Client: The target is a polyketide cyclase: MPVMQSRIIHLSVEKPWAEVYDFAANPGNMPRWAAGLAGGLEADGEDWIAKGGPLGEVRVNFAPHNEFGVIDHVVTLPDGLKVYNALRVTPNGSGTEVSFTLLRLEGMTDEDFEQDASAITADLEMLKSLLEAD

The starting nanobody, numbered sequentially rather than by an antibody scheme, is: ELQLVESGGGLVQAGGSLTVSCAASGDTFGISTMGWSRQAPGKERELVAEITSGGITKYADTVKGRFTISRDNAKNTLYLQMNSLKPEDTAMYYCAALSWRYQIPIDHWGQGTQVTVSG

This is the structural model for those sequences.
């Protein structure tokens, strides 16, 4: 598999790193800001089950708690396909930088890639809005 | 945006056959598993059949042996061949697709096509 084109989608949150990490790394919060998971997540042992439609369970495994801002997670589709989501938070002065590494998968058109970038941007903006709305 | 449009529903006599189809259009990149669900009046929605992008099929026990799911990836079209139809197969039949966008999967639904089995 060749090295894919990539884009890092990122923004700054005006909240301390620990607060942003605690919120964003909690899988129970993710349906509140990640539109693709708005149907909910329910714990099942060490994994989480995405409430999907009729086509079976989508299983999500998150990076364990860590001090480096890694919120990476692996999504397993009903047919066994695995999708790796690279979500990170790092200190930025008194605030936090949130980043997601978008990869251009084989077969994506320019329009597909831009639509995904826009969807990720919207999710991160929702996360920012929730965190900053104290 | 991914759009799913069902067609081919109608009235059929018990014991008869009918094929319903679903055309996928728009943002069809990343479509993985596709399937058919149905909902009869006053009943819960039931998954009828599903087929993976690799052609692996699964059926509800209530339709196994009578229904056949297939897909034509070149036409982005899903089919359900229904044989030996019974009155209890009467339902709105919905096309569904699981796609992954920016590496987080989402389900898509069609508007449905009515199948009515008389007799």
């Amino acid at each position: 598999m060749p090295v894919m084109q990539s884009r890092i989608i990122h923004l700054s949150v005006e909240k301390p790193w620990a607060e942003v990490y605690d919120f964003a790394a909690n899988p129970g919060n993710m349906p509140r800001w990640a539109a693709g998971l708005a149907g909910g997540l329910e714990a099942d042992g060490e994994d989480w089950i995405a409430k999907g439609g009729p086509l079976g369970e989508v299983r999500v495994n998150f990076a364990p708690h860590n001090e480096f801002g890694v919120i990476d997670h692996v999504v397993t589709l009903p047919d066994g396909l695995k999708v790796y989501n690279a979500l990170r938070v790092t200190p930025n002065g008194s605030g936090t930088e949130v980043s997601f590494t978008l990869l251009r998968l084989e077969g994506m058109t320019d329009e597909d890639f831009e639509q995904d970038a826009s969807a990720i941007t919207a999710d991160l903006e929702m996360l920012k809005s929730l965190l900053e709305a104290d | 945006e991914l759009q799913l449009v069902e067609s081919g529903g109608g009235l059929v006599q018990a014991g008869g056959s009918l094929t319903v189809s679903c055309a996928a259009s728009g943002d069809t990149f990343g479509i993985s598993t596709m399937g058919w669900s149905r909902q009869a009046p006053g009943k819960e929605r039931e998954l009828v059949a599903e087929i993976t992008s690799g052609g692996i099929t699964k059926y509800a026990d209530t339709v196994k042996g009578r229904f056949t799911i297939s897909r034509d990836n070149a036409k982005n079209t899903l089919y359900l061949q229904m044989n030996s139809l019974k009155p209890e197969d009467t339902a709105m039949y919905y096309c569904a697709a699981l796609s992954w966008r920016y590496q987080i999967p989402i389900d898509h639904w069609g508007q449905g096509t009515q199948v009515t089995v008389s007799g």

Consultant: All the structures and outcomes we discuss are computed predictions, untested by experiment.

Client: The first round makes S32K and G35I in the binder's CDR1, where neither original residue steadily touches the target. For binding, is this variant an upgrade or a downgrade?

Consultant: A predicted downgrade. The variant cannot be placed reliably on the target, so contacts offer no explanation. The starting design remains our reference, the best so far.

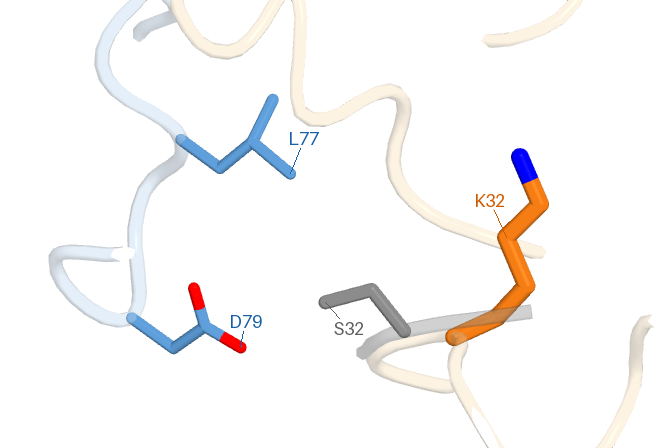
S32K overlaid on the reference pose near target Leu77 and Asp79, with the old side chain gray, the new one orange and target residues blue. In every panel, a dashed line is a polar contact in that particular model; the text follows the consensus of the predictions, so the two can differ.

Client: Next come S32F and, in CDR3, Q103T. Ser32 has no steady partner, while Gln103 grazes target residues including Val83 and Asn85. How is the thermodynamic favourability of binding affected?

Consultant: It is predicted to go down. The pose is uncertain, and neither change can be blamed individually.

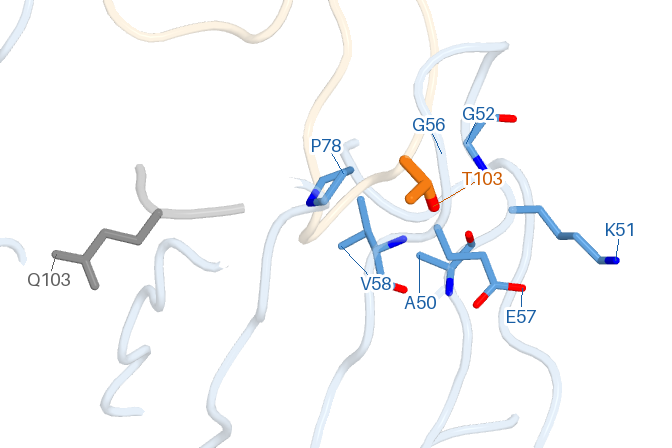
Q103T overlaid on the reference pose, with target Ala50, Val58 and Pro78.

Client: In CDR3, Arg101 brushes target Asp116 and Ile104 has no lasting contact. Would ordering R101F with I104L give me a better binder than I have now?

Consultant: No, a worse binder is expected. No dependable pose emerges to show why.

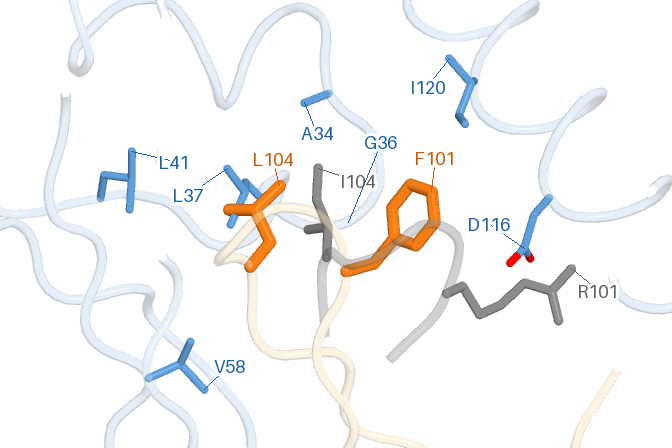
R101F and I104L overlaid on the reference pose, with target Leu37, Asp116 and Ile120.

Client: What about F29S in CDR1 with Q103H and P105I in CDR3? Of these, only Gln103 touches the target, and lightly. Upgrade or downgrade?

Consultant: A downgrade in predicted binding. The placement is again too uncertain to interpret, and we keep the starting design.

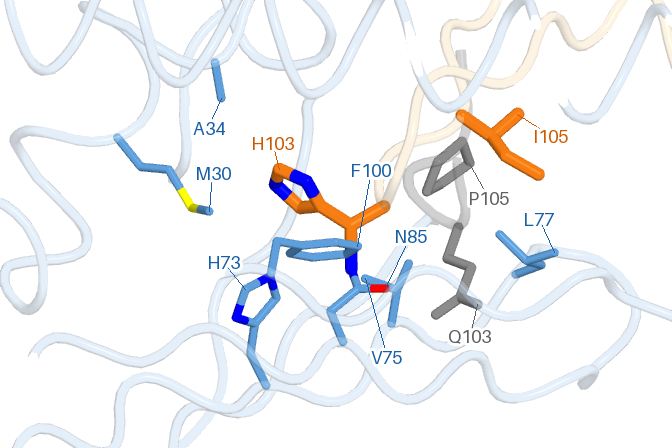
Q103H and P105I, with target His73, Val75, Asn85 and Phe100.

Client: Neither Thr33 in CDR1 nor Pro105 in CDR3 has a steady contact. How do T33V and P105R affect the favourability of binding?

Consultant: It goes up in the prediction, making this the reference. Val33 rests against target Leu55 and Pro78, while Arg105 meets target Gly52 and hydrogen-bonds to the Leu55 backbone. The pose shifts: binder Glu50 bonds to the target's Gly56 backbone, binder Ser53 bonds to target Asp79, and binder Trp100 reaches target Leu37. Binder Tyr102 loses its bonds to target Asp116 and Asp123. Valine plausibly suits the nonpolar patch and arginine the loop's backbone carbonyls, but their contributions cannot be separated.

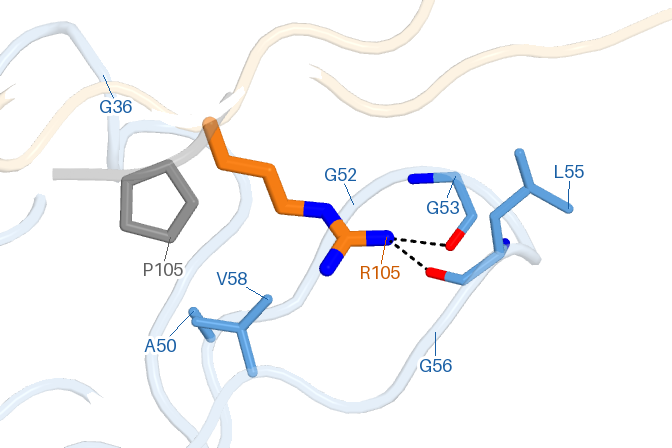
P105R, with target Gly52, Gly53 and Leu55.

Client: Now S32T, G54D and Y102S. Ser32 skims target Leu77, Pro78 and Asp79, and Gly54 in CDR2 has no steady partner. Tyr102 in CDR3 lies against target Phe100, Leu102 and Leu103, bonding to the Leu103 backbone. Would ordering this give me a better binder?

Consultant: Yes, a better one is predicted, and all three changes carry forward. Thr32 meets target Pro78 and hydrogen-bonds to both the backbone and side chain of Asp79. Binder Asp54 also touches that aspartate, and Ser102 contacts target Asp116. A firmer hold on the target's Asp79 loop may explain the gain, though no change is isolated.

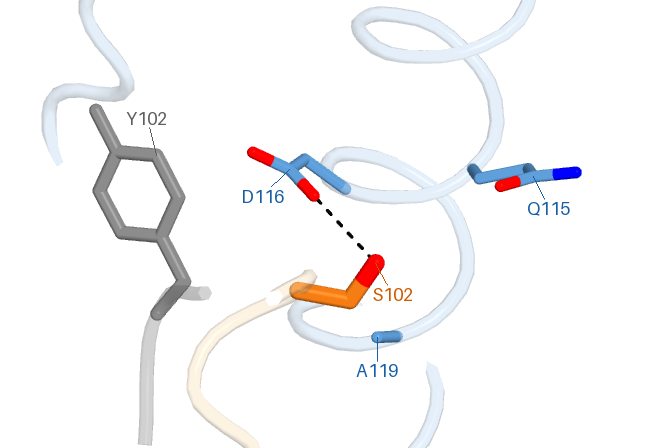
Y102S, with the old binder overlaid on the new pose, near target Gln115, Asp116 and Ala119.

Client: The next round combines S53M, D54E and R105Q. Ser53 and Asp54 engage target Asp79, while Arg105 bonds to the target backbone at Gly36, Gly53 and Leu55. Upgrade or downgrade?

Consultant: A large predicted downgrade, with no trustworthy pose. Removing hydrogen-bonding groups from two separate patches could be responsible.

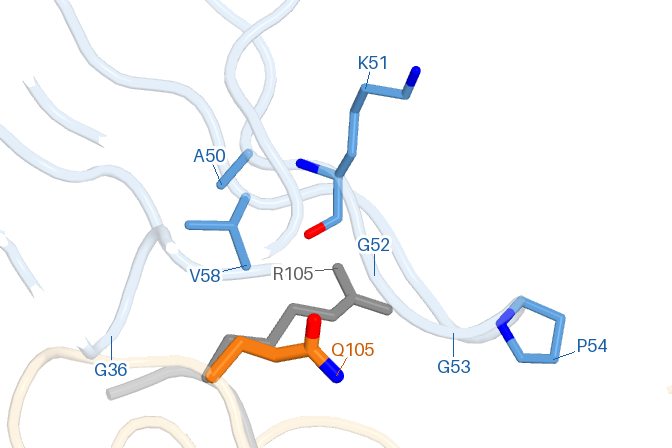
R105Q overlaid on the reference pose, with target Gly36, Gly52 and Gly53.

Client: Binder Phe29 lies against target Gly107 and Met108, Glu50 bonds to the target's Gly56 backbone, and Ser102 touches target Asp116. What do F29M, E50F and S102R do to the favourability of binding?

Consultant: It is computed to fall sharply. The variant finds no convincing placement, so a lost hydrogen bond or crowding by larger side chains is only a guess.

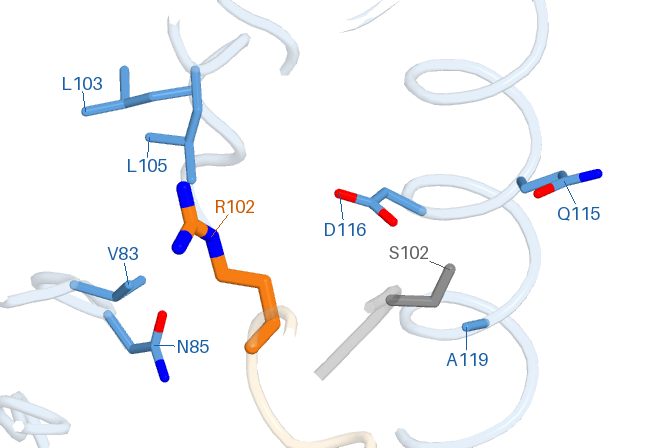
S102R overlaid on the reference pose, with target Asn85, Gln115 and Asp116.

Client: Suppose Phe29 and Glu50, with those same contacts, get F29H and E50D instead. Would I be ordering a better binder?

Consultant: No, a worse one, as modelled. His29 only grazes target Gly107, and Asp50 skims target Leu55 and Gly56 without the hydrogen bond. Binder Arg105 also loses its bonds to target Gly36 and Gly53. Aspartate may be too short, or histidine too polar for the surface at target Met108.

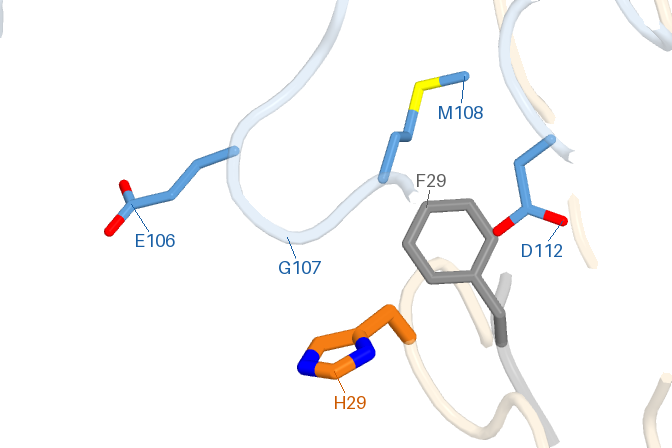
F29H, with target Gly107, Met108 and Asp112.

Client: Next are V33E, M34I and E50S. Val33 covers target Leu55 and Pro78, neighbouring Met34 brushes that leucine, and Glu50 holds the target's Gly56 backbone. Upgrade or downgrade?

Consultant: A predicted downgrade. None of the new residues keeps a steady contact, and binder Thr32 lets go of target Pro78 and Asp79. A charge probably suits the nonpolar patch poorly, although the other changes may contribute.

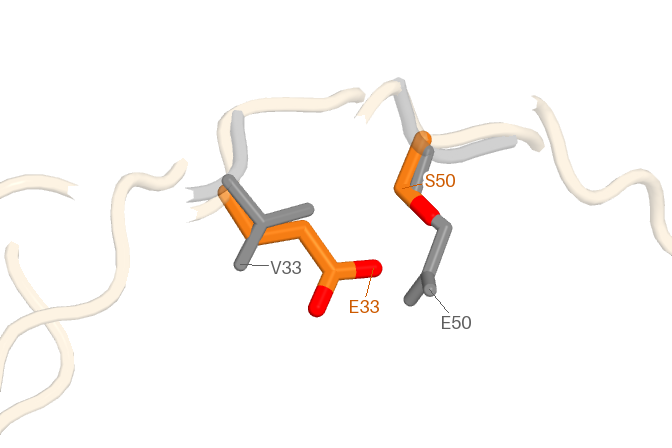
V33E and E50S, with the old binder overlaid on the new pose and no target residue close enough to draw.

Client: Leu98 in CDR3 also sits against target Leu55 and Pro78. How does L98D alone affect the favourability of binding?

Consultant: It drops steeply in the prediction, and no reliable pose remains. The likely cost is replacing hydrophobic packing with a carboxylate, which is hard to strip of water without a polar partner.

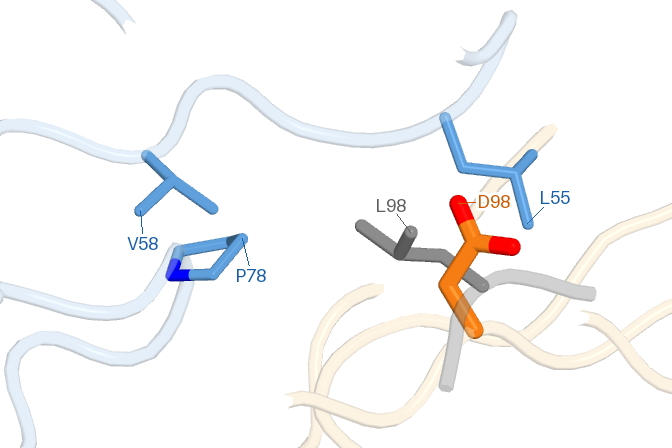
L98D, with target Leu55, Val58 and Pro78.

Client: Binder Arg101 forms a salt bridge with target Asp112 and a hydrogen bond to target Gln115. Arg105 holds the target backbone at Gly36, Gly53 and Leu55. Would ordering R101F with R105L improve my binder?

Consultant: No, weaker binding is expected. Phe101 lies against target Asp112 and Asp116, and Leu105 meets target Val58, which binder Trp100 no longer contacts. Neither new side chain can hydrogen-bond, which probably matters among acids and backbone carbonyls.

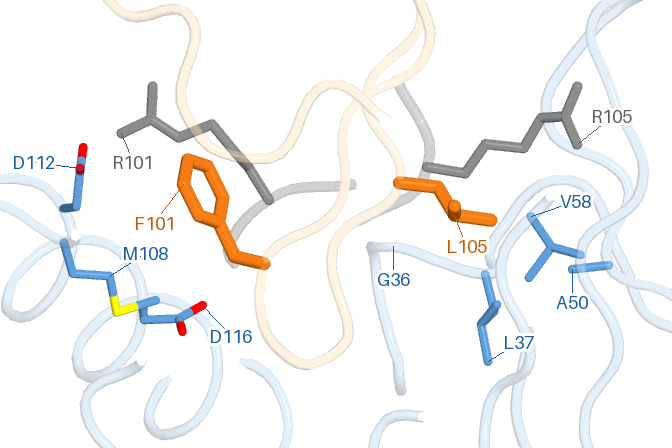
R101F and R105L, with target Val58, Asp112 and Asp116.

Client: And R101S alone, at the arginine that engages target Asp112 and Gln115? Upgrade or downgrade?

Consultant: A large predicted upgrade, and the new reference. Ser101 hydrogen-bonds to target Asp116. Binder Phe29 gains contact with target Asp112, and binder Ile104 with target Ala119 and Ile120, although Arg105 loses its bond to target Leu55. A small polar residue seems to let the binder settle against this target helix, outweighing the lost salt bridge. The earlier phenylalanine offered neither small size nor a hydroxyl.

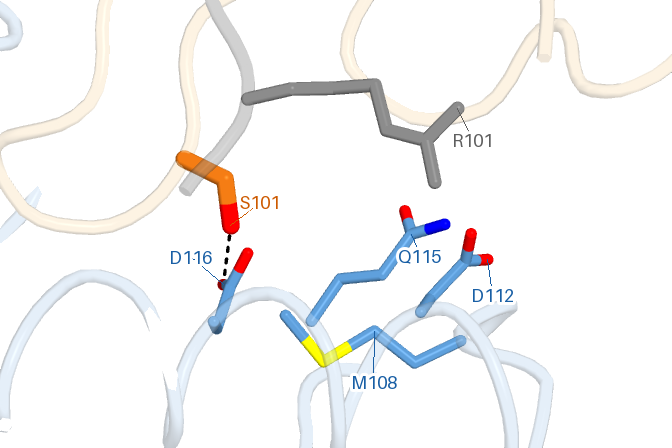
R101S, with target Asp112, Gln115 and Asp116.

Client: Ser53 in CDR2 bonds to target Asp79, and Asp107 in CDR3 lightly touches target Gly52 and Gly53. How does binding favourability respond to S53R with D107Q?

Consultant: It is predicted to go far down. Gln107 rests on target Gly53, but Arg53 has no steady partner, and binder Thr32 loses target Pro78 and Asp79. Despite its complementary charge, arginine may be too bulky where serine fits, though the pairing leaves that unproven.

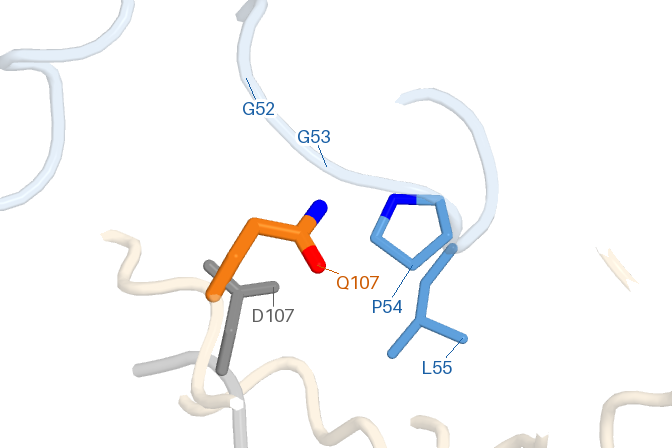
D107Q, with target Gly52, Gly53, Pro54 and Leu55.

Client: Thr52 in CDR2 contacts target Pro78 and Asp79, while binder Ile104 lies along target Asp116, Ala119 and Ile120. Would ordering T52F with I104V get me a better binder?

Consultant: No, the prediction is a worse one. Phe52 keeps the same partners, but binder Asp54 loses target Asp79, and Val104 falls short of target Ile120. Either the added bulk in CDR2 or the shorter reach in CDR3 could account for it.

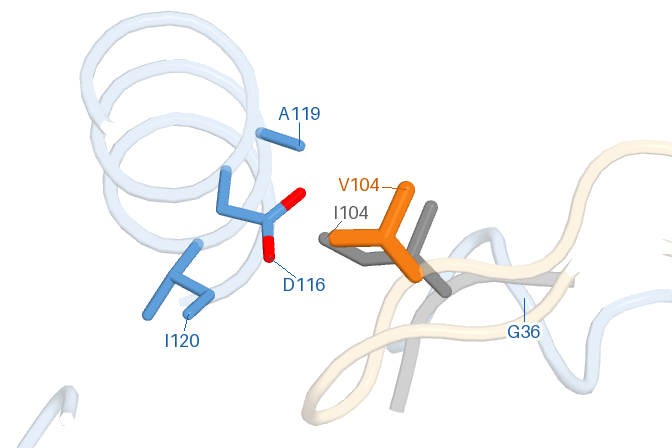
I104V, with target Asp116, Ala119 and Ile120.

Client: Consider T32M, M34V and A97Y. Thr32 touches target Leu77 and Pro78 and bonds to Asp79. Met34 and CDR3's Ala97 just reach target Leu55. Upgrade or downgrade?

Consultant: A large downgrade in modelled binding, without a credible pose. Methionine lacks threonine's hydroxyl and tyrosine may not fit in alanine's space, but both explanations are tentative.

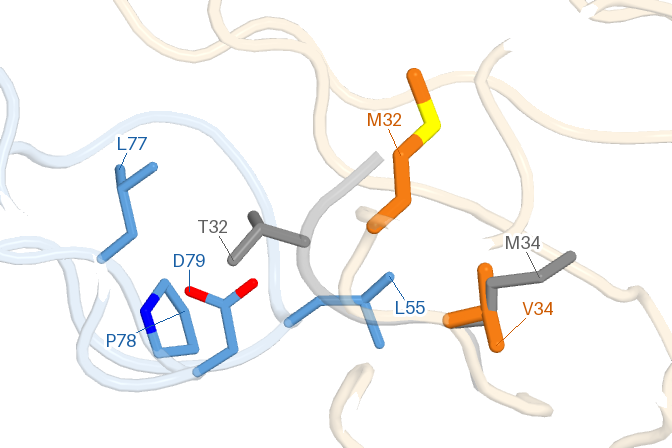
T32M and M34V overlaid on the reference pose, with target Leu55, Pro78 and Asp79.

Client: Asp27 in CDR1 sits near the like charge of target Asp112. How does D27N affect the favourability of binding?

Consultant: It is essentially unaffected in the prediction, so the reference keeps Asp27. Asn27 hydrogen-bonds to target Asp112, yet the apparently better match brings no clear gain, perhaps because water already screens the repulsion.

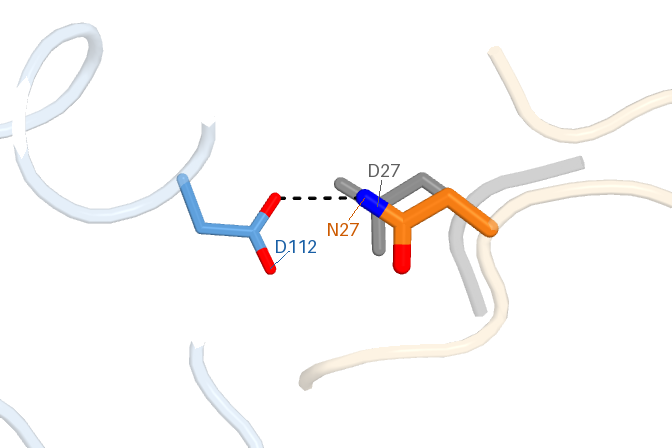
D27N, with target Asp112.

Client: Trp100 in CDR3 nestles among target Leu37, Ala50, Val58, Val75 and Leu77. Would ordering W100V give me a better binder?

Consultant: No, it is expected to bind worse. Val100 keeps target Leu77 and picks up Leu81 and Leu105, but loses the rest. Valine is probably too small to span this hydrophobic site.

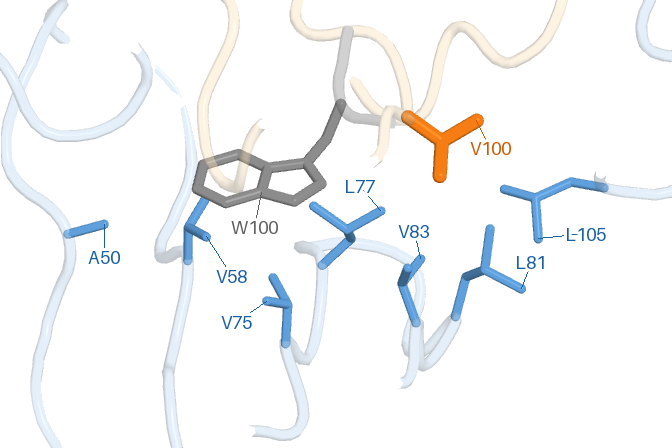
W100V, with target Val58, Val75, Leu77 and Leu81.

Client: Which design comes out best overall?

Consultant: The one carrying S32T, T33V, G54D, R101S, Y102S and P105R. It has a confidently modelled interface and is predicted to bind far better than the start: ELQLVESGGGLVQAGGSLTVSCAASGDTFGITVMGWSRQAPGKERELVAEITSDGITKYADTVKGRFTISRDNAKNTLYLQMNSLKPEDTAMYYCAALSWSSQIRIDHWGQGTQVTVSG

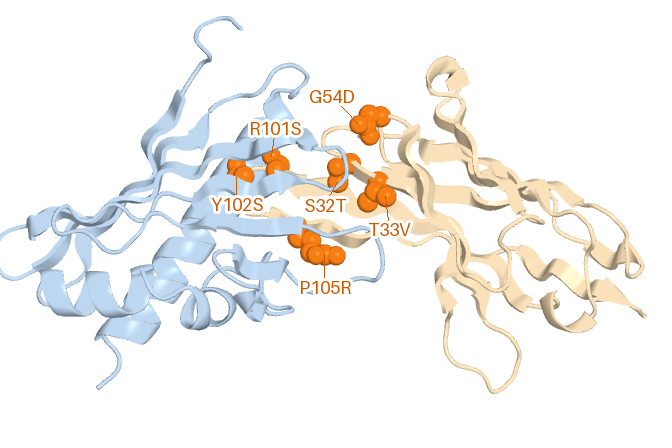
The whole final complex, with the target pale blue, the binder pale orange and side chains that differ from the start as orange spheres.

Client: So what does this target want from a binder?

Consultant: The predictions favour a hydrophobic centre. That means a large aromatic at binder position 100, reaching from target Leu37 to Leu77, and nonpolar side chains at binder positions 33 and 98 beside target Leu55.

Around it, they favour hydrogen bonds from side chains of suitable length. The binder's small Thr32 and Ser53 hold target Asp79, while its longer Glu50 and Arg105 reach the target backbone between Ala50 and Gly56. Along the target helix, binder Ser101 bonds to Asp116, binder Gln103 bonds to Asp123, and binder Ile104 covers Ala119 and Ile120. Binder Phe29 adds packing near target Met108.

The evidence is cleanest where changes came alone, and there the predictions argue against aspartate at binder position 98, a small replacement for Trp100, and arginine at 101 despite its salt bridge. More tentatively, they disfavour charge at binder position 33, bulk at 32 or 53, and replacing Glu50 or Arg105.